# Side-chain replacements in a nanobody directed at a staphylococcal DUF1798 protein

The chosen site on the DUF1798 domain-containing protein of *Staphylococcus auricularis* posed a mixed chemical problem. Its helices and loops present phenylalanines and small aliphatic residues alongside acidic and basic side chains, so a binder has to cover nonpolar surface while accommodating nearby charges. All structures and changes in binding described here were computed, and none was measured in the laboratory.

Target sequence: MIETLDQLLALLTTMSQTYERAKKEGDFDFFEVVQPFAEKVDQTLDQFKTFNKEVVRLPYMNQTKFDLLIENMKALSVECHFQRTSRKLFTEKLKATHYDLNYIKRNEL

Starting nanobody: QVQLVESGGGLVQPGRSLRLSCAASGYDVSERVMAWYRQAPGKQRELVASIDPGGTPSYADSVKGRFTISRDNGKNTVYLQMNSLKPEDTAVYYCNVFRSDYWGQGTQVTVSS

Predicted starting complex, target first:
């Protein structure tokens, strides 16, 4: 589990960097950049889903929060590529996702 | 509660045109990337075209210059205009909210003489 969590946290860092580039330089190409990145995130999320039972048993976790964490990762992975993505909404989702992943990591150690 | 309904498929001769529609309910088609996929018999689904929330289209190389994706937010509908159809375009065409489990049932397109 820790390796998968570290991979998800690294992907969040990449998404933050990608978003700053989109704001400066414009949107990324869908087939050359967005789709391959989204597929990489999906592969890591598929690994993370294998820990569903362990995660939902943690204090303050449940299936709804686990599903939202997955959905937020999927949404961020696409949204980070577009200049018109709201900075406020993107940043709020990114921070919430980062917090949740670190919470899970701390409680698995 | 989300439904995507494809229509506009049919049997046409090579070189002809078809326009596919994807009518959505329970979901705003401008909210995320909308995509058209196709699946020929015995093959995997392939992504054909996408349209992002800002209205920017992208196309697979095999359809560039022949297919046009568009969106009508007022009708909550995504379109695929398919021109200069070839036998290789024969497939079931699916509408999808990109990276979601929301799929239509598909519409058959057959290009044959």
């Amino acid at each position: 589990m820790i390796e998968t969590l570290d991979q998800l946290l690294a992907l969040l860092t990449t998404m933050s960097q990608t978003y700053e580039r989109a704001k400066k330089e414009g949107d990324f190409d869908f087939f050359e950049v967005v789709q391959p990145f989204a597929e990489k995130v999906d592969q890591t999320l598929d690994q993370f889903k294998t820990f569903n039972k362990e995660v939902v048993r943690l204090p303050y976790m449940n299936q709804t929060k686990f599903d939202l964490l997955i959905e937020n990762m999927k949404a961020l992975s696409v949204e980070c590529h577009f200049q018109r993505t709201s900075r406020k909404l993107f940043t709020e989702k990114l921070k919430a996702t980062h917090y949740d992943l670190n919470y899970i990591k701390r409680n698995e150690l | 509660q989300v439904q995507l309904v494809e229509s506009g498929g049919g049997l046409v001769q090579p070189g002809r045109s078809l326009r596919l529609s994807c009518a959505a309910s329970g979901y705003d088609v401008s909210e995320r990337v909308m995509a058209w996929y196709r699946q020929a018999p015995g093959k995997q689904r392939e992504l054909v075209a996408s349209i992002d929330p800002g209205g920017t289209p992208s196309y697979a190389d095999s359809v560039k210059g022949r297919f046009t994706i568009s969106r009508d937010n007022g009708k909550n509908t995504v379109y695929l205009q398919m021109n200069s159809l070839k036998p290789e375009d024969t497939a079931v065409y699916y509408c999808n909210v990109f990276r979601s489990d929301y799929w239509g049932q598909g519409t058959q397109v057959t290009v044959s003489s």

Residues are numbered sequentially along each chain, without an antibody numbering scheme. Each design made one replacement in the baseline, the best nanobody up to that point.

## 1. Tyr59→Met

Tyr59, in the binder's CDR2, only grazed target Phe31. In the model, Tyr59→Met appeared to leave binding no better or worse, and the baseline was unchanged.

Methionine made the same marginal contact, suggesting that the aromatic ring had contributed little. Elsewhere, binder Pro53 lost its backbone hydrogen bond to target Arg84, and binder Phe98 lost contact with target Ala38, at no evident cost.

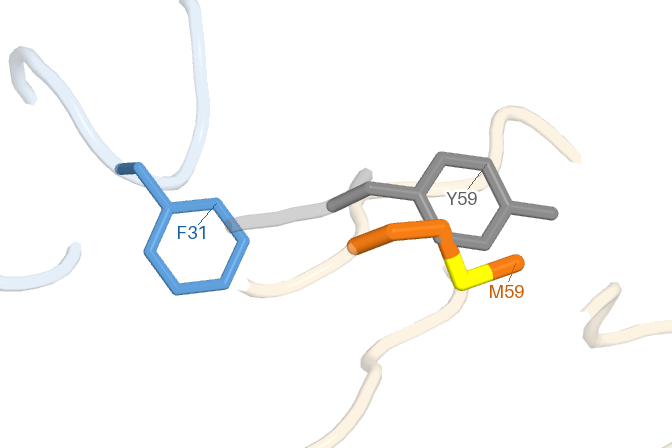
Tyr59→Met beside target Phe31, with the old side chain in gray, the new one in orange and the target in blue. The close-ups each come from a single predicted structure, whose polar contacts are dashed; the discussion ignores those that don't recur across predictions.

## 2. Arg99→Tyr

Arg99, in CDR3, lay against target Ala38, Lys74 and Val78, formed a salt bridge with Asp42, and hydrogen-bonded to Ser77 and the Ala38 backbone. The predicted effect of Arg99→Tyr was reduced target engagement, and the design was set aside.

No reliable binding geometry emerged. A rigid ring may have fitted poorly where the flexible arginine had lain between the target's helices.

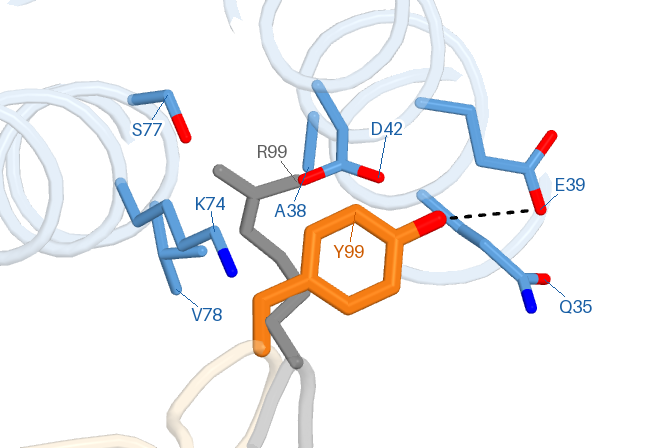
Arg99→Tyr with target residues including Ala38, Asp42, Lys74, Ser77 and Val78.

## 3. Pro53→Tyr

Pro53, in CDR2, contributed a backbone hydrogen bond to target Arg84. In the modelled complex, the Pro53→Tyr variant bound about as favorably as the baseline, which was retained.

Tyrosine rested against target Phe82 and Arg84, while binder Val33 lost contact with Phe82. The gains and losses may have roughly cancelled.

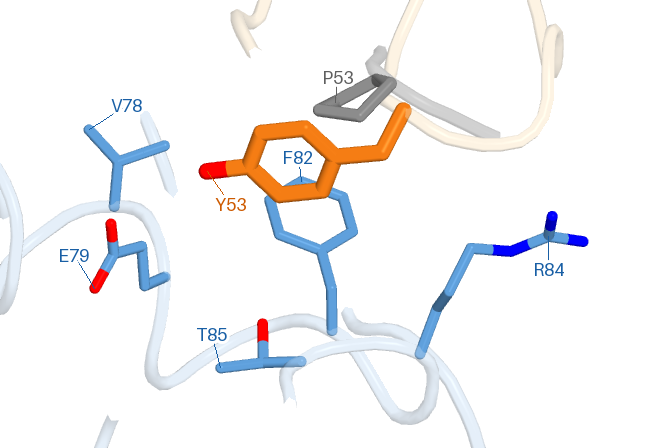
Pro53→Tyr near target Val78, Glu79, Phe82, Arg84 and Thr85.

## 4. Gly54→Trp

Gly54, the next CDR2 residue, made only a glancing contact with target Arg84. Gly54→Trp was predicted to leave the nanobody far better at binding, and this design became the baseline.

The indole lay across target Phe82, Arg84 and Thr85. A broad aromatic ring can bury nonpolar surface and lie favorably against an arginine, which plausibly explains the gain on a loop that glycine had left mostly uncovered. The Pro53 hydrogen bond to Arg84 and the contact of binder Arg99 with target Lys74 were both lost.

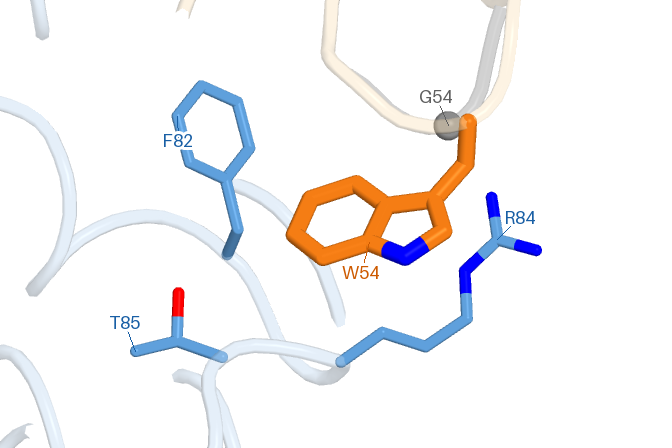
Gly54→Trp at target Phe82, Arg84 and Thr85.

## 5. Trp54→Arg

The newly introduced Trp54 covered target Phe82, Arg84 and Thr85. With Trp54→Arg, computed engagement was greatly reduced, so tryptophan stayed.

The complex could not be modelled with confidence. Arginine is long but lacks the indole's broad nonpolar face, and its positive charge may also have been unwelcome beside target Arg84.

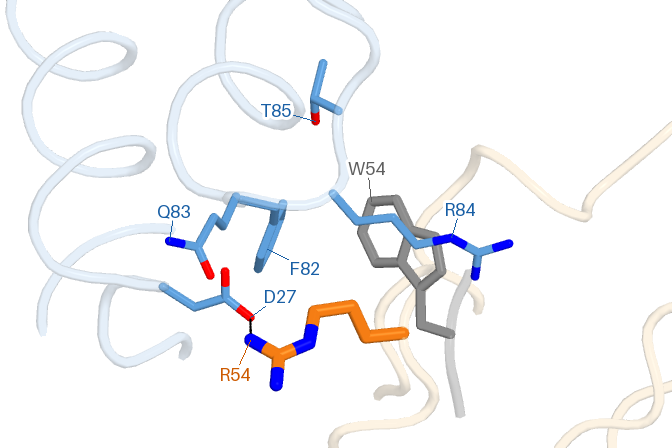
Trp54→Arg with target Asp27, Phe82, Gln83, Arg84 and Thr85.

## 6. Phe98→Trp

Phe98, in CDR3, sat among target Phe30, Gln35 and Val78. In the model, the Phe98→Trp variant bound far less favorably than the baseline and was not kept.

Tryptophan preserved those contacts and added target Ala38, while binder Arg99 gained contact with target Lys74 and a hydrogen bond to its backbone. However, binder Val33 and Asp52 lost target Phe82, and Trp54 lost target Thr85. The larger ring may have shifted the nanobody enough to loosen its hold on that loop.

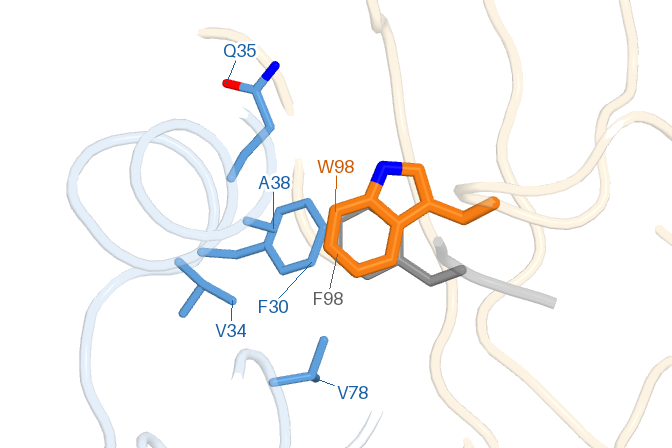
Phe98→Trp among target Phe30, Val34, Gln35, Ala38 and Val78.

## 7. Asp52→Pro

Asp52, in CDR2, touched target Phe82 and lay close to the like charge of target Asp27. Asp52→Pro appeared to make modelled binding much worse, and the baseline stood.

No dependable pose was obtained. Any relief of charge repulsion was apparently outweighed, perhaps because proline restricts the backbone and could distort the loop carrying Trp54.

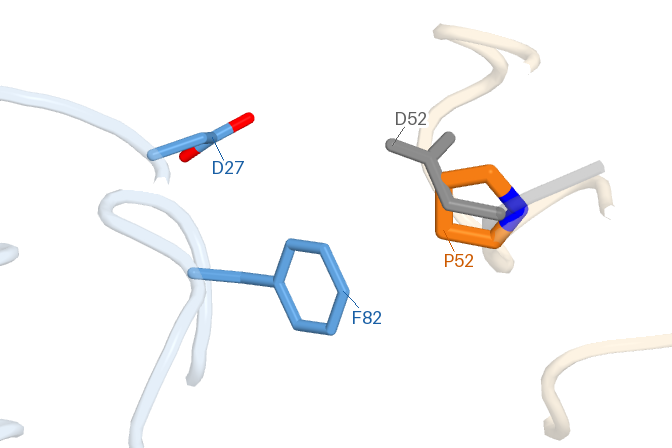
Asp52→Pro near target Asp27 and Phe82.

## 8. Ser50→Ala

Ser50, at the start of CDR2, rested against target Phe30. Predicted engagement improved with Ser50→Ala, which joined Trp54 in the baseline.

Alanine kept the same partner. Burying a hydroxyl without a hydrogen bond carries a desolvation cost, so a plain methyl group probably suited the phenyl ring better.

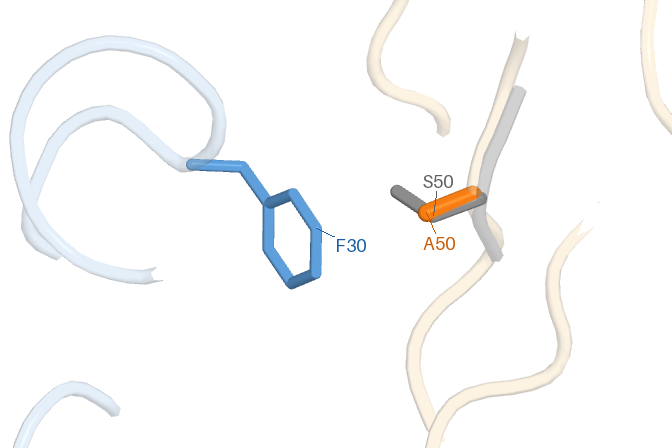
Ser50→Ala against target Phe30.

## 9. Trp54→Ala

In the updated baseline, Trp54 still spanned target Phe82, Arg84 and Thr85. The Trp54→Ala variant was computed to bind far less favorably and was discarded.

Alanine reached only Arg84. Binder Arg99 regained hydrogen bonds to target Ser77 and the Ala38 backbone while losing contact with Glu39, but this exchange apparently could not make up for the uncovered loop.

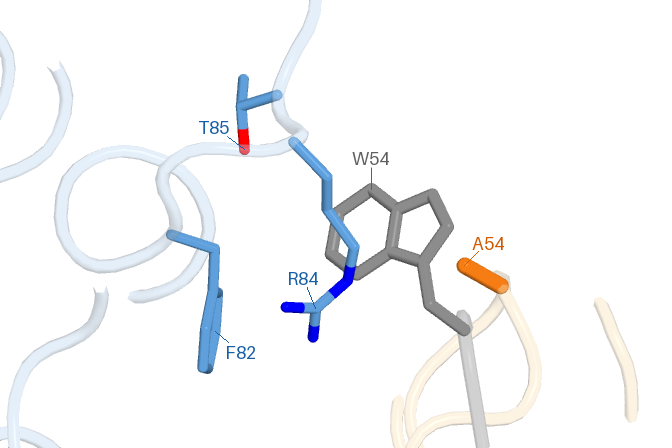
Trp54→Ala at target Phe82, Arg84 and Thr85.

## 10. Tyr59→Trp

Tyr59 remained at the fringe of the interface, just brushing target Phe31. In the model, Tyr59→Trp left the nanobody worse at binding, and tyrosine was retained.

The larger ring made no more contact with Phe31 than before. The contacts did not explain the decline.

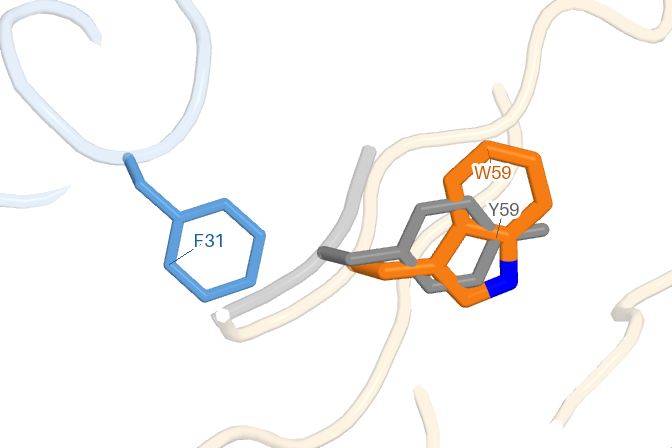
Tyr59→Trp beside target Phe31.

## 11. Trp54→Gln

This replacement put a neutral amide where the indole met target Phe82, Arg84 and Thr85. Its predicted effect was a large reduction in engagement, and the baseline was unchanged.

The model found no convincing placement for the nanobody. Because glutamine is uncharged, the result suggested that loss of the aromatic surface could account for much of the earlier decline with arginine as well.

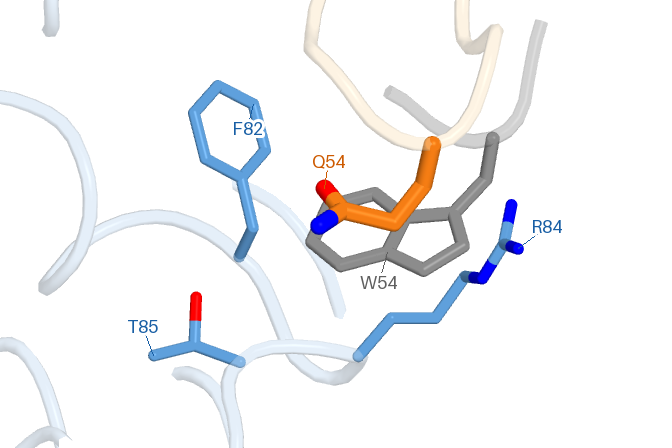
Trp54→Gln with target Phe82, Arg84 and Thr85.

## 12. Phe98→Leu

Phe98 occupied the space bordered by target Phe30, Gln35 and Val78. In the computed complex, the Phe98→Leu variant bound much less favorably, so phenylalanine stayed.

Leucine kept Phe30 and Val78 but no longer reached Gln35, while binder Arg99 gained contact with target Lys74. Since both a larger and a smaller hydrophobic residue had fared poorly, the site appeared to select for the size and shape of a phenyl ring.

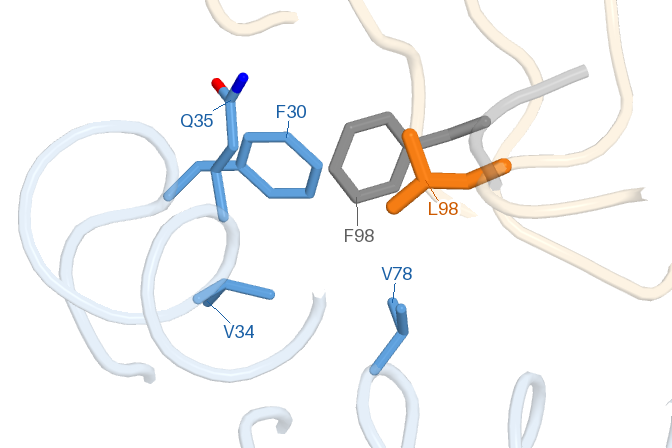
Phe98→Leu among target Phe30, Val34, Gln35 and Val78.

## 13. Arg32→Tyr

Arg32, in CDR1, formed a salt bridge with target Glu71. Arg32→Tyr appeared to weaken modelled binding and was not carried forward.

Tyrosine made no persistent contact with the target. In CDR3, Phe98 gained target Ala38, and Arg99 exchanged target Glu39 for Lys74. The missing salt bridge or a poor fit of the ring could have been responsible, and this design could not separate the two.

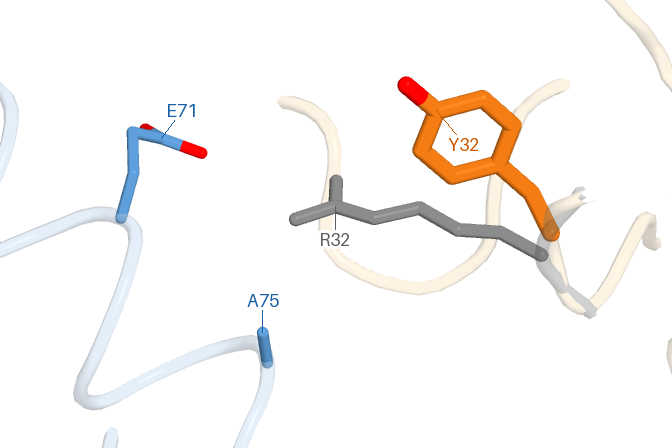
Arg32→Tyr near target Glu71 and Ala75.

## 14. Arg99→Ala

By this stage, Arg99 lay against target Ala38 and Glu39 and retained its salt bridge with Asp42. Predicted engagement improved with Arg99→Ala, and the replacement entered the baseline alongside Ala50 and Trp54.

Alanine only skimmed target Ala38, Lys74 and Val78, but the neighboring Phe98 regained contact with Ala38. Removing a long side chain may have let CDR3 settle against the helices. This reading also fitted the poor result with bulky tyrosine, and implied that the salt bridge was dispensable.

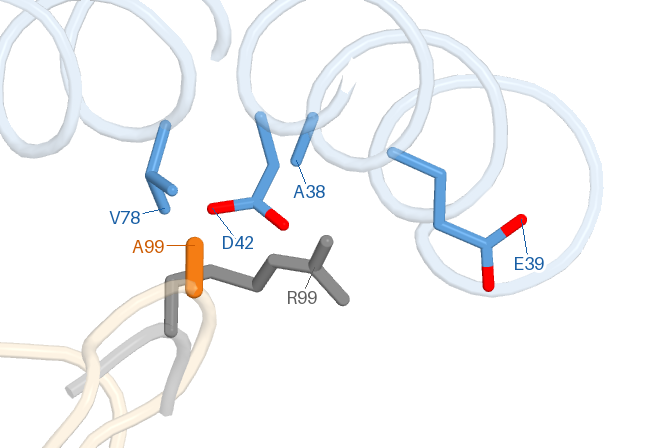
Arg99→Ala with target Ala38, Glu39, Asp42 and Val78.

## 15. Trp54→Ser

Trp54 continued to cover target Phe82, Arg84 and Thr85. The Trp54→Ser variant was predicted to bind less favorably than the baseline and was set aside.

Serine made only faint contact with target Asp27 and Arg84. In the binder framework, Leu47 lost target Gln35 and Ala60 lost target Phe31, while binder Glu31 formed a salt bridge with target Arg84. That bridge may have softened the loss of the indole, although the changed baseline complicated comparison with earlier replacements here.

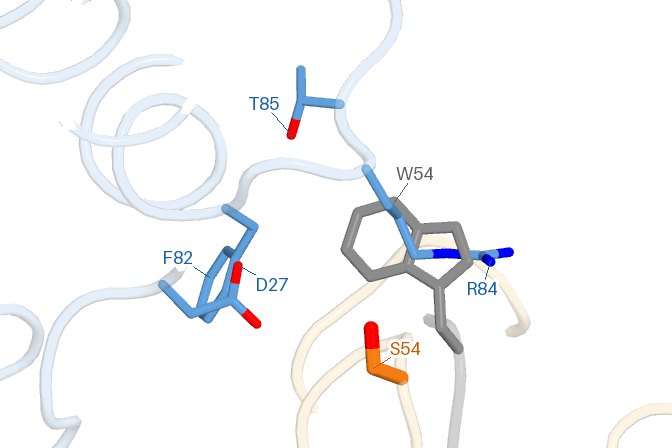
Trp54→Ser near target Asp27, Phe82, Arg84 and Thr85.

## 16. Phe98→Arg

Phe98 now contacted target Phe30, Gln35, Ala38 and Val78. In the model, Phe98→Arg left the nanobody far worse at binding, and the baseline was retained.

Arginine formed a salt bridge with target Asp42 but gave up the ring's packing, while binder Ala99 gained contact with target Ala75. An ion pair appeared to be a poor substitute for filling this largely nonpolar space.

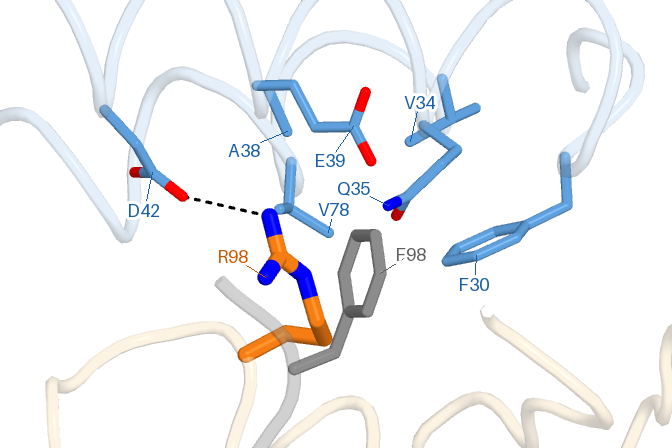
Phe98→Arg with target residues including Phe30, Gln35, Ala38, Asp42 and Val78.

## 17. Tyr59→Val

Tyr59 still lay at the limit of contact with target Phe31. With Tyr59→Val, computed engagement was comparable to that of the baseline, which kept its tyrosine.

Valine was equally peripheral. As with methionine, a smaller side chain seemed to be tolerated because there was little interaction to lose.

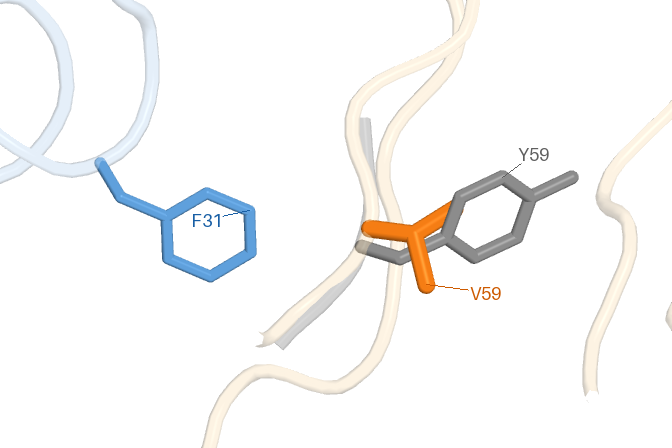
Tyr59→Val beside target Phe31.

## 18. Arg32→Ser

In the current baseline, Arg32 rested against target Ala75 and no longer bridged to Glu71. The modelled Arg32→Ser variant bound about as favorably, and arginine was left in place.

Serine had no lasting contact with the target, so arginine apparently contributed little by then. The earlier decline with tyrosine may have reflected its bulk or the loss of a salt bridge that this baseline already lacked.

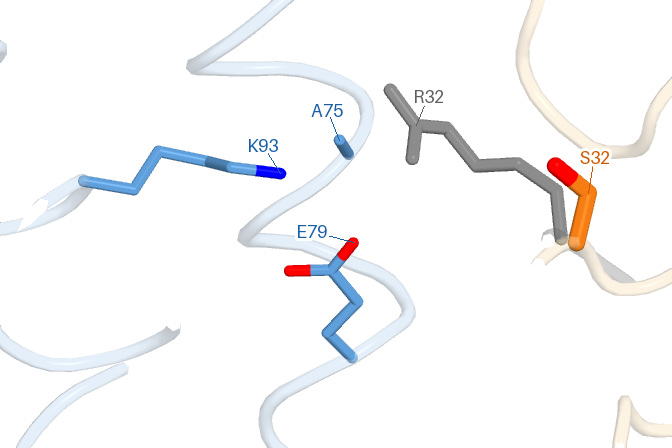
Arg32→Ser near target Ala75, Glu79 and Lys93.

## The final design

The best design carried Ser50→Ala + Gly54→Trp + Arg99→Ala. It was predicted to bind far better than the starting nanobody, and its interface was modelled with confidence.

Final nanobody: QVQLVESGGGLVQPGRSLRLSCAASGYDVSERVMAWYRQAPGKQRELVAAIDPWGTPSYADSVKGRFTISRDNGKNTVYLQMNSLKPEDTAVYYCNVFASDYWGQGTQVTVSS

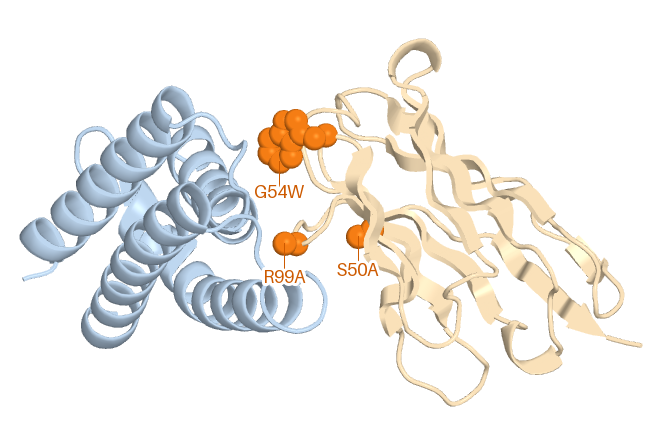
The final complex, with the target in pale blue, the binder in pale orange and the side chains that differ from the start as orange spheres.

## What the predictions favored at this site

The predictions favored two aromatic anchors on the binder. Position 54 called for tryptophan across the target's Phe82, Arg84 and Thr85, and the small, polar and charged alternatives tested all fell short. Position 98 called for phenylalanine among target Phe30, Gln35, Ala38 and Val78, where tryptophan, leucine and arginine were each strongly disfavored.

Around these anchors, small nonpolar side chains were preferred at position 50, against target Phe30, and at position 99, beside the helices. Binder Val33, Leu47, Ser58 and Ala60 completed the cover over the target's phenylalanines, and binder Asp101 paired with target Lys49 and Lys74, although none of these was varied. Positions 32, 53 and 59 tolerated some replacements without any gain.

The predictions argued against proline at position 52, tyrosine at 32 or 99, and tryptophan at 59. They also argued against trading close nonpolar packing for a salt bridge to target Asp42.